Biochemist: The target is kynureninase from an unclassified Anaerolineae bacterium: MQTFSPSRSFALNAALDPLLDAGLERMRRKSILLTDYLTYLTDTILVPLGFELGSPRDFERRGSHVSLRHPDAYCVIRALVDEMNVIPDFREPDNIRFGLAPLYTTFAEVWDTVDRIRTVIVEKRHEKYSRERLAVT

The starting minibinder is: MRLYEDGDDLVIELDIGGEVDTFRFSEPELFEGDDASPVLAKAAELNERLKARSDVSEAERRAHVKDFLQTVLAVRLR

In silico complex, binder last:
Amino acid sequence: MQTFSPSRSFALNAALDPLLDAGLERMRRKSILLTDYLTYLTDTILVPLGFELGSPRDFERRGSHVSLRHPDAYCVIRALVDEMNVIPDFREPDNIRFGLAPLYTTFAEVWDTVDRIRTVIVEKRHEKYSRERLAVT
Amino acid sequence: MRLYEDGDDLVIELDIGGEVDTFRFSEPELFEGDDASPVLAKAAELNERLKARSDVSEAERRAHVKDFLQTVLAVRLR
């Protein structure tokens, strides 16, 4: 049998496809572990540098995103994008948000992201940036 | 670092500067539940042990804790 006939058995095929169920459960487990890992690295590396966790710690409430807060968030993001090849999302007034897609995000990439944030702060790379709207005054 | 099984336990040995640290996970501790808490608890213990050593720099400590976490989280995911 080279192919399935999807029109005959959609509901039954879904119930009888243990590979799909195992793949979805594995991705859910990875998403939990990825976001737990980023939360742990935030607590241990970034909080001492002035960051706060900006998302719920409970996976059921946070999903596959982790948010950080920092008073200089805009300038930190500018340094990450321009110098570190890290492209988070900015949310006013002070939020930096990361999406962690379990299909292609690795634990090493999570660590690398946190280390680049640490480098921005420790080397003060964010300090040369300014908010554009403030420059108009 | 070395990973091996001893019965139902996973054993991780880290040789850092000639001193071997050993961490052990039982099968339930490693695989039951959904979150990373058991792994993170032992990573915190490793971090504190390395902080107490004058022959391990902060950068070296971060690298060892990183290697420990990424290795064990990959096993946990299995």

Structural biologist: Every structure and binding effect we discuss is predicted by computation, not measured.

Biochemist: If D34E, A36V and K66A go into the binder, is the complex more or less stable?

Structural biologist: Far less stable, in the prediction. Originally, the binder's loop residue D34 forms a salt bridge with target R28, A36 in helix 2 makes a backbone hydrogen bond to target D36, and K66 in helix 3 rests on target W111. The candidate cannot be placed reliably, so its contacts offer no explanation.

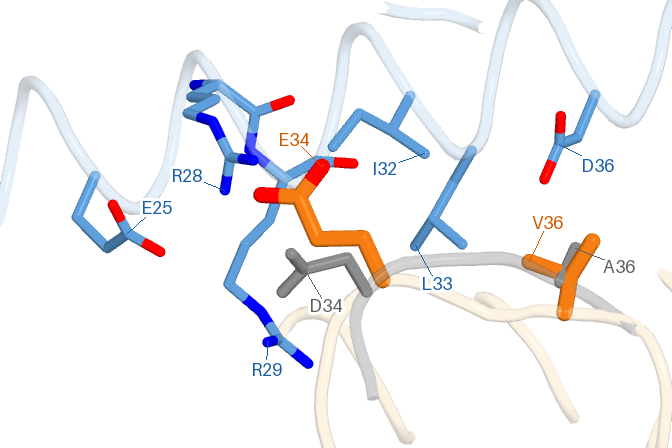
D34E and A36V are overlaid on the earlier pose, with old side chains gray, new ones orange and target residues, including R28 and D36, blue. The close-ups each come from a single predicted structure, whose polar contacts are dashed; the description keeps to bonds found in a majority of the models.

Biochemist: Does the L40Q, Q70K candidate outperform the starting design at binding?

Structural biologist: No, it is predicted to underperform badly. Binder L40 lies against target Y40, while Q70 hydrogen-bonds to target Y37 and touches F107 and A108. No dependable pose emerges for the replacements. Added polarity and charge may suit this aromatic surface poorly.

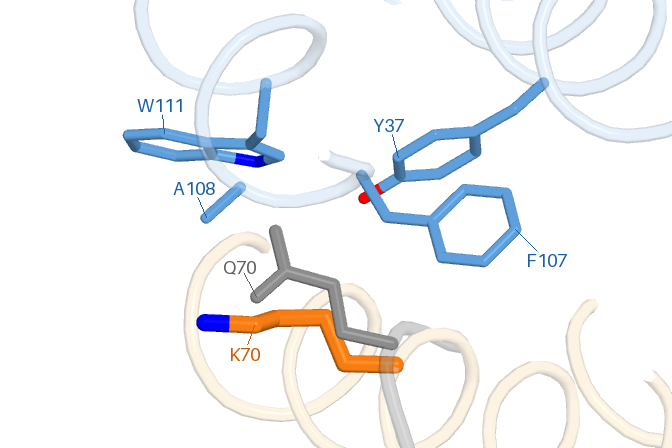
Q70K is overlaid on the earlier pose beside target Y37, F107 and A108.

Biochemist: Is binding enhanced by G33D, R62Y and Q70M?

Structural biologist: No, predicted binding is greatly diminished. The binder's loop residue G33 has no steady contact, and R62 in helix 3 lies against target R118. Methionine cannot reproduce Q70's hydrogen bond to target Y37, which may matter, but the new arrangement is too uncertain to tell.

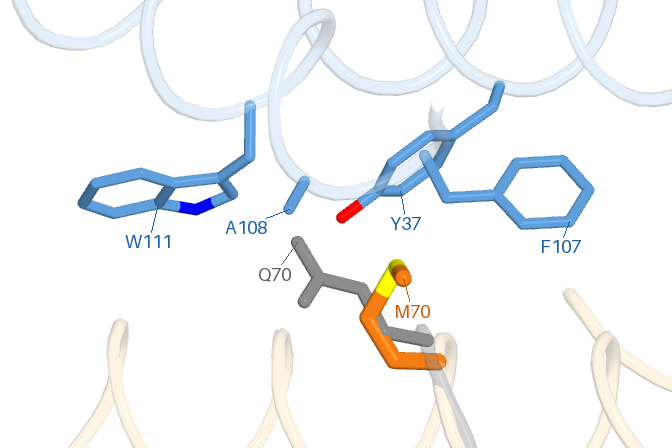
Q70M is superimposed on the earlier pose near target Y37 and F107.

Biochemist: Would L40I with R78Y make the complex more or less stable?

Structural biologist: Much less stable, as modelled. Isoleucine branches closer to the backbone than leucine, which could spoil the fit against target Y40. The binder's terminal R78 only grazes target R26 beforehand. Without a trustworthy new pose, the cause stays open.

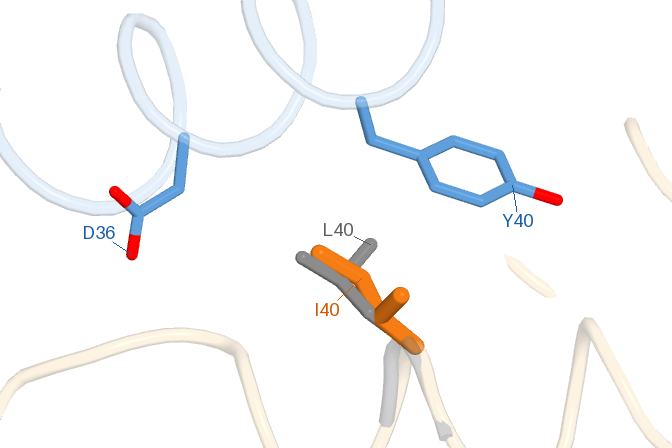
L40I is shown with target D36 and Y40.

Biochemist: Does a candidate with A44K, K66H and L73F outperform the current lead?

Structural biologist: No, its computed binding is far weaker. In the current lead, A44 in helix 2 skims target Y40, K66 meets target W111, and L73 in helix 3 sits against target Y37 and F107. The candidate has no convincing placement, and I cannot blame any single change.

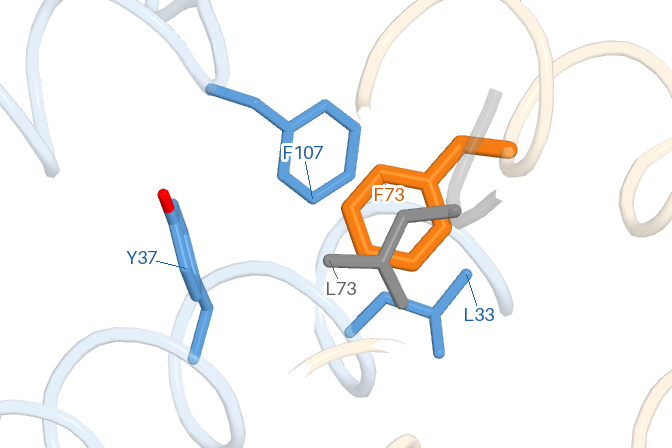
L73F is shown with target L33, Y37 and F107.

Biochemist: Do D34K, A36G and L77H enhance binding?

Structural biologist: No, they sharply diminish predicted binding. D34K reverses the charge facing target R28, glycine may loosen helix 2, and histidine replaces a helix 3 leucine nestled against target R26, R29, K30 and L33. These are only plausible causes, since the new pose is unresolved.

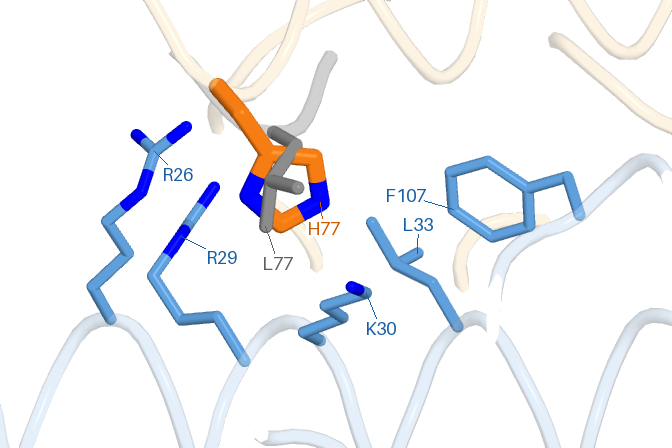
L77H is overlaid on the earlier pose among target R26, R29, K30 and L33.

Biochemist: With K66R and A74E, is the complex more or less stable?

Structural biologist: More stable by prediction, so this becomes the current lead. Both sit in helix 3. R66 keeps the contact with target W111, and E74 lies against target F107, which alanine hardly reaches. Binder D34 and D35 also gain contact with target F59, and binder L77 adds a backbone hydrogen bond to target R29. The larger side chains may cover the aromatic rings better, though their contributions are not separated.

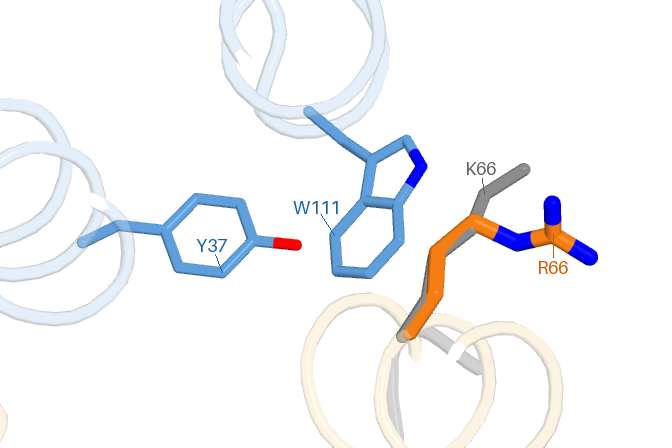
K66R is shown with target Y37 and W111.

Biochemist: Does adding A44S, L69I and L73F outperform the current lead?

Structural biologist: Yes, it is predicted to bind better, and all three carry forward. S44 still only skims target Y40, and I69 in helix 3 retains leucine's contacts with target Y37 and Y40. F73 reaches target L33 as well as Y37 and F107, so the ring may fill this hydrophobic patch better. Binder R62 gains target I45 and binder L77 gains target F107, while the contacts with target F59 disappear. L73F also appears in an earlier losing candidate, so the accompanying residues evidently matter.

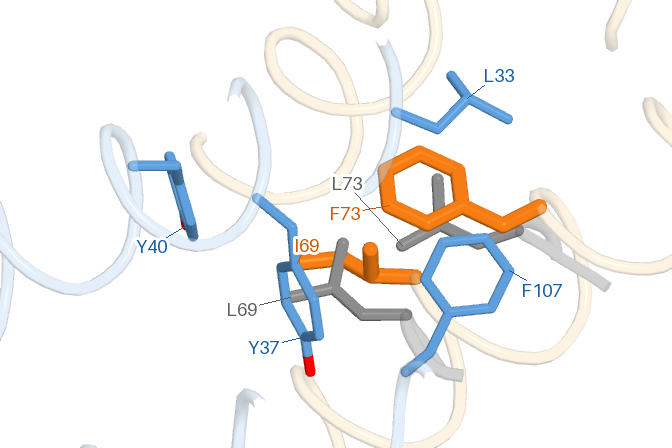
L73F and L69I are shown with target L33, Y37, Y40 and F107.

Biochemist: Is binding enhanced by S44P, R62V and F73L?

Structural biologist: No, it is diminished in the model. P44 has no steady contact, and proline may distort helix 2. V62 touches target W111 instead of I45 and R118. L73 keeps phenylalanine's partners, but binder L77 loses target F107 and its backbone hydrogen bond to target R26. Any of these could contribute.

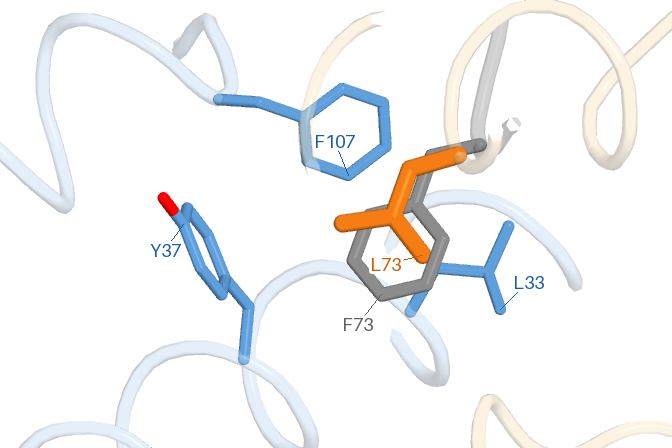
F73L is shown beside target L33, Y37 and F107.

Biochemist: If D21V, S44E and R76M go in, is the complex more or less stable?

Structural biologist: More stable, as computed, making this the current lead. E44 hydrogen-bonds to target Y40, which serine scarcely reaches. M76 in helix 3 keeps the contact with target L33 and the backbone hydrogen bond to target R29, and now also packs against that arginine. Binder L30 and G33 gain backbone hydrogen bonds to it too, perhaps because a nearby positive charge is gone. Binder position 21, in strand 3, has no steady contact either way. The gain belongs to the set.

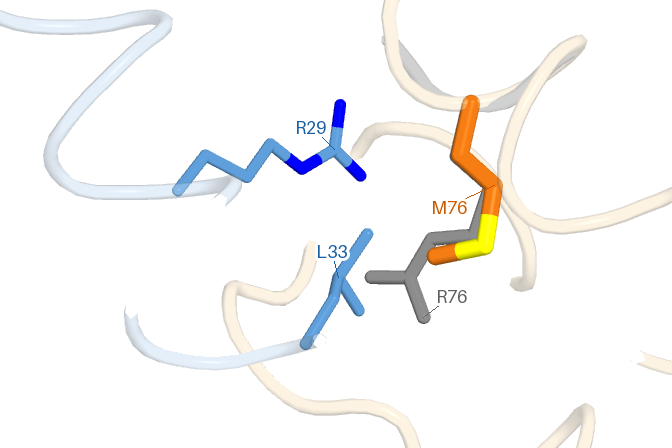
R76M is shown with target R29 and L33.

Biochemist: Does the F31K, N47Q candidate outperform the current lead?

Structural biologist: No, it is expected to bind far worse. F31 in helix 1 brushes target R29, and N47 in helix 2 brushes target Y40. Neither replacement holds a contact. The hydrogen bonds from binder G33 to target R29 and binder E44 to target Y40 vanish. The original residues may support the binder's shape, since their direct contacts hardly explain so large a loss.

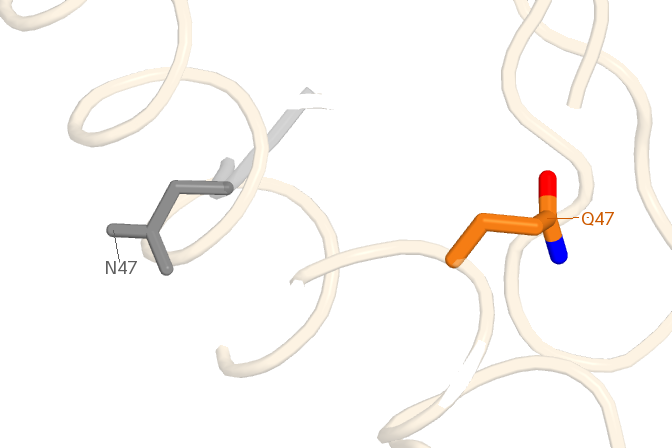
N47Q is shown with the old binder overlaid on the new pose and no target residue close enough to draw.

Biochemist: Do A36S, L40I and A43G enhance binding?

Structural biologist: No, modelled binding is diminished. All lie in helix 2. S36 still hydrogen-bonds to target D36, but I40 loses that aspartate while keeping target Y40. G43, like alanine, only grazes that tyrosine and may weaken the helix. Both candidates containing L40I lose, though neither isolates it.

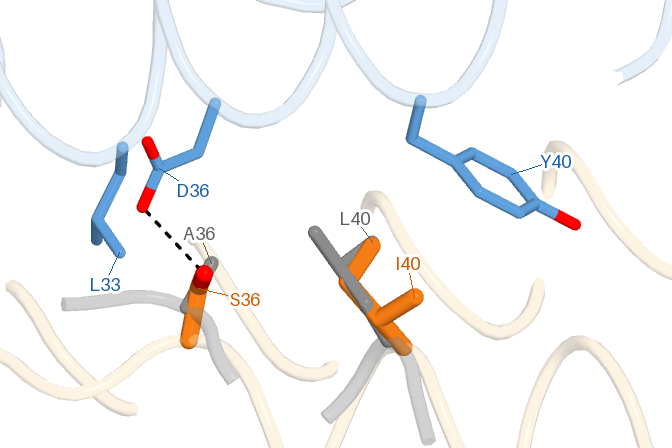
A36S and L40I are shown with target L33, D36 and Y40.

Biochemist: Would A36N, V65Y and L77W leave the complex more or less stable?

Structural biologist: Less stable, by prediction. N36 adds a hydrogen bond to the backbone of target L33. Y65 in helix 3 hydrogen-bonds to target Y40 and touches W111, where valine makes little contact. However, W77 loses target L33 and the backbone hydrogen bond to target R26, and binder D34 loses its salt bridge. Those losses may outweigh the additions.

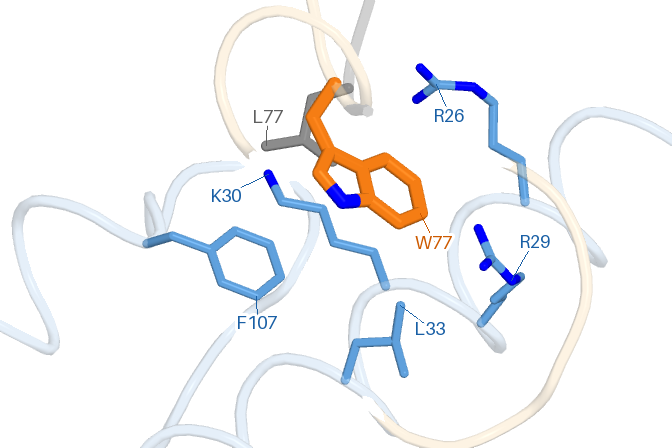
L77W is shown near target R26, R29, K30 and F107, with the old binder overlaid on the new pose.

Biochemist: Does the R62D, R66G, F73W candidate outperform the current lead?

Structural biologist: No, its predicted binding falls far short. Binder R62 contacts target I45, W111 and R118, and binder R66 also rests on that tryptophan. Shortening both may uncover this surface, while W73 may be too bulky for phenylalanine's place. No reliable pose is available to check either idea.

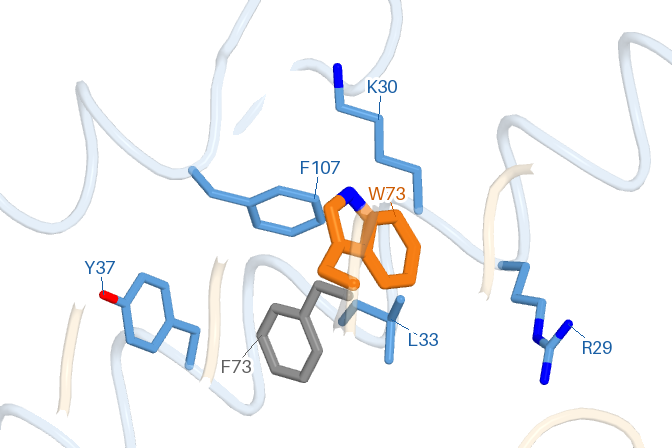
F73W is overlaid on the earlier pose near target L33, Y37 and F107.

Biochemist: Is binding enhanced by A36K, R62V and V65R?

Structural biologist: No, it is computed to be greatly diminished. K36 touches target L33 but loses alanine's contacts with target D36, despite the opposite charges. V62 keeps only target W111, and R65 merely skirts target Y40, T44 and I45. Binder L30 and G33 also lose their hydrogen bonds to target R29, suggesting a wider disturbance.

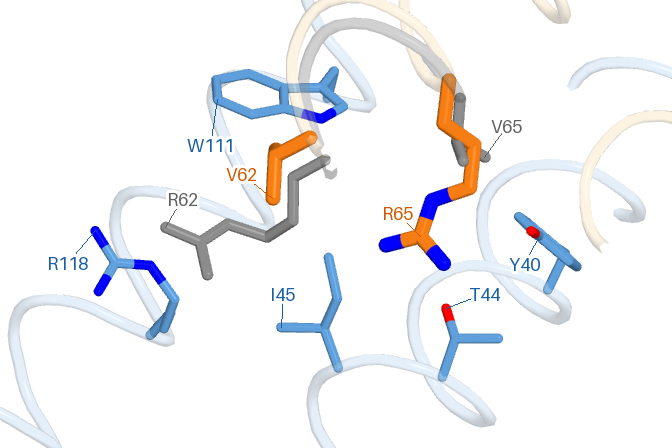
R62V and V65R are shown with target Y40, I45, W111 and R118.

Biochemist: With D34V, A36G and F73L, is the complex more or less stable?

Structural biologist: Far less stable, in the model. V34 loses the salt bridge to target R28, and G36 loses target D36, although L73 keeps phenylalanine's partners. The binder shifts, bringing its F23, F25 and S26 against target Y40, L33 and D36, respectively. The loop and the start of helix 2 may therefore help set its orientation.

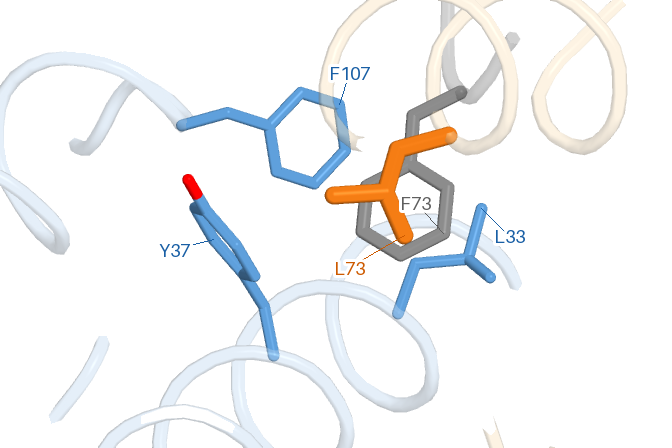
F73L is shown against target L33, Y37 and F107.

Biochemist: Which design is best overall?

Structural biologist: The one carrying D21V, A44E, K66R, L69I, L73F, A74E and R76M. It has a confidently modelled interface and is predicted to bind far better than the start.

Its sequence is: MRLYEDGDDLVIELDIGGEVVTFRFSEPELFEGDDASPVLAKAEELNERLKARSDVSEAERRAHVRDFIQTVFEVMLR

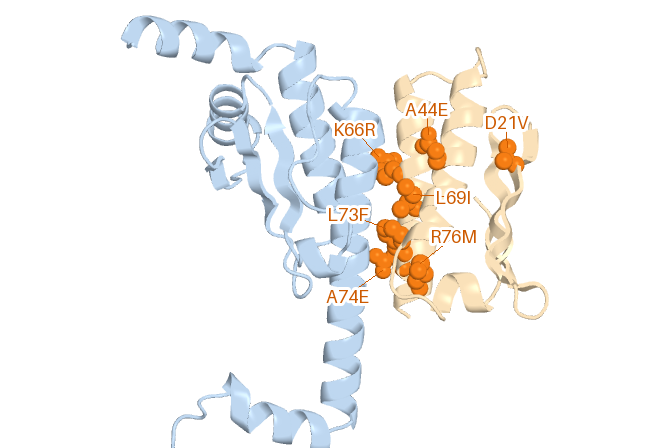
The whole final complex shows the target in pale blue and the binder in pale orange, with side chains that differ from the start as orange spheres.

Biochemist: What does this target want from a binder?

Structural biologist: The predictions favor a helix covering the target's L33, Y37, Y40 and F107 with hydrophobic side chains, here I69, F73, M76 and L77. Long polar binder residues complete that face: Q70 hydrogen-bonds to target Y37, E74 lies on target F107, and R62 and R66 cover target W111.

Alongside, they favor an acidic binder D34 opposite target R28, a small A36 against target D36, and L40 with a hydrogen-bonding E44 at target Y40. The binder's L30, G33 and M76 hold target R29 through backbone hydrogen bonds.

They disfavor candidates that replace binder D34, A36, L40, Q70 or L77, shorten positions 62 or 66, put glycine or proline into the helices, or disturb the peripheral F31 and N47. Because the changes come in groups, each single-residue preference remains an inference.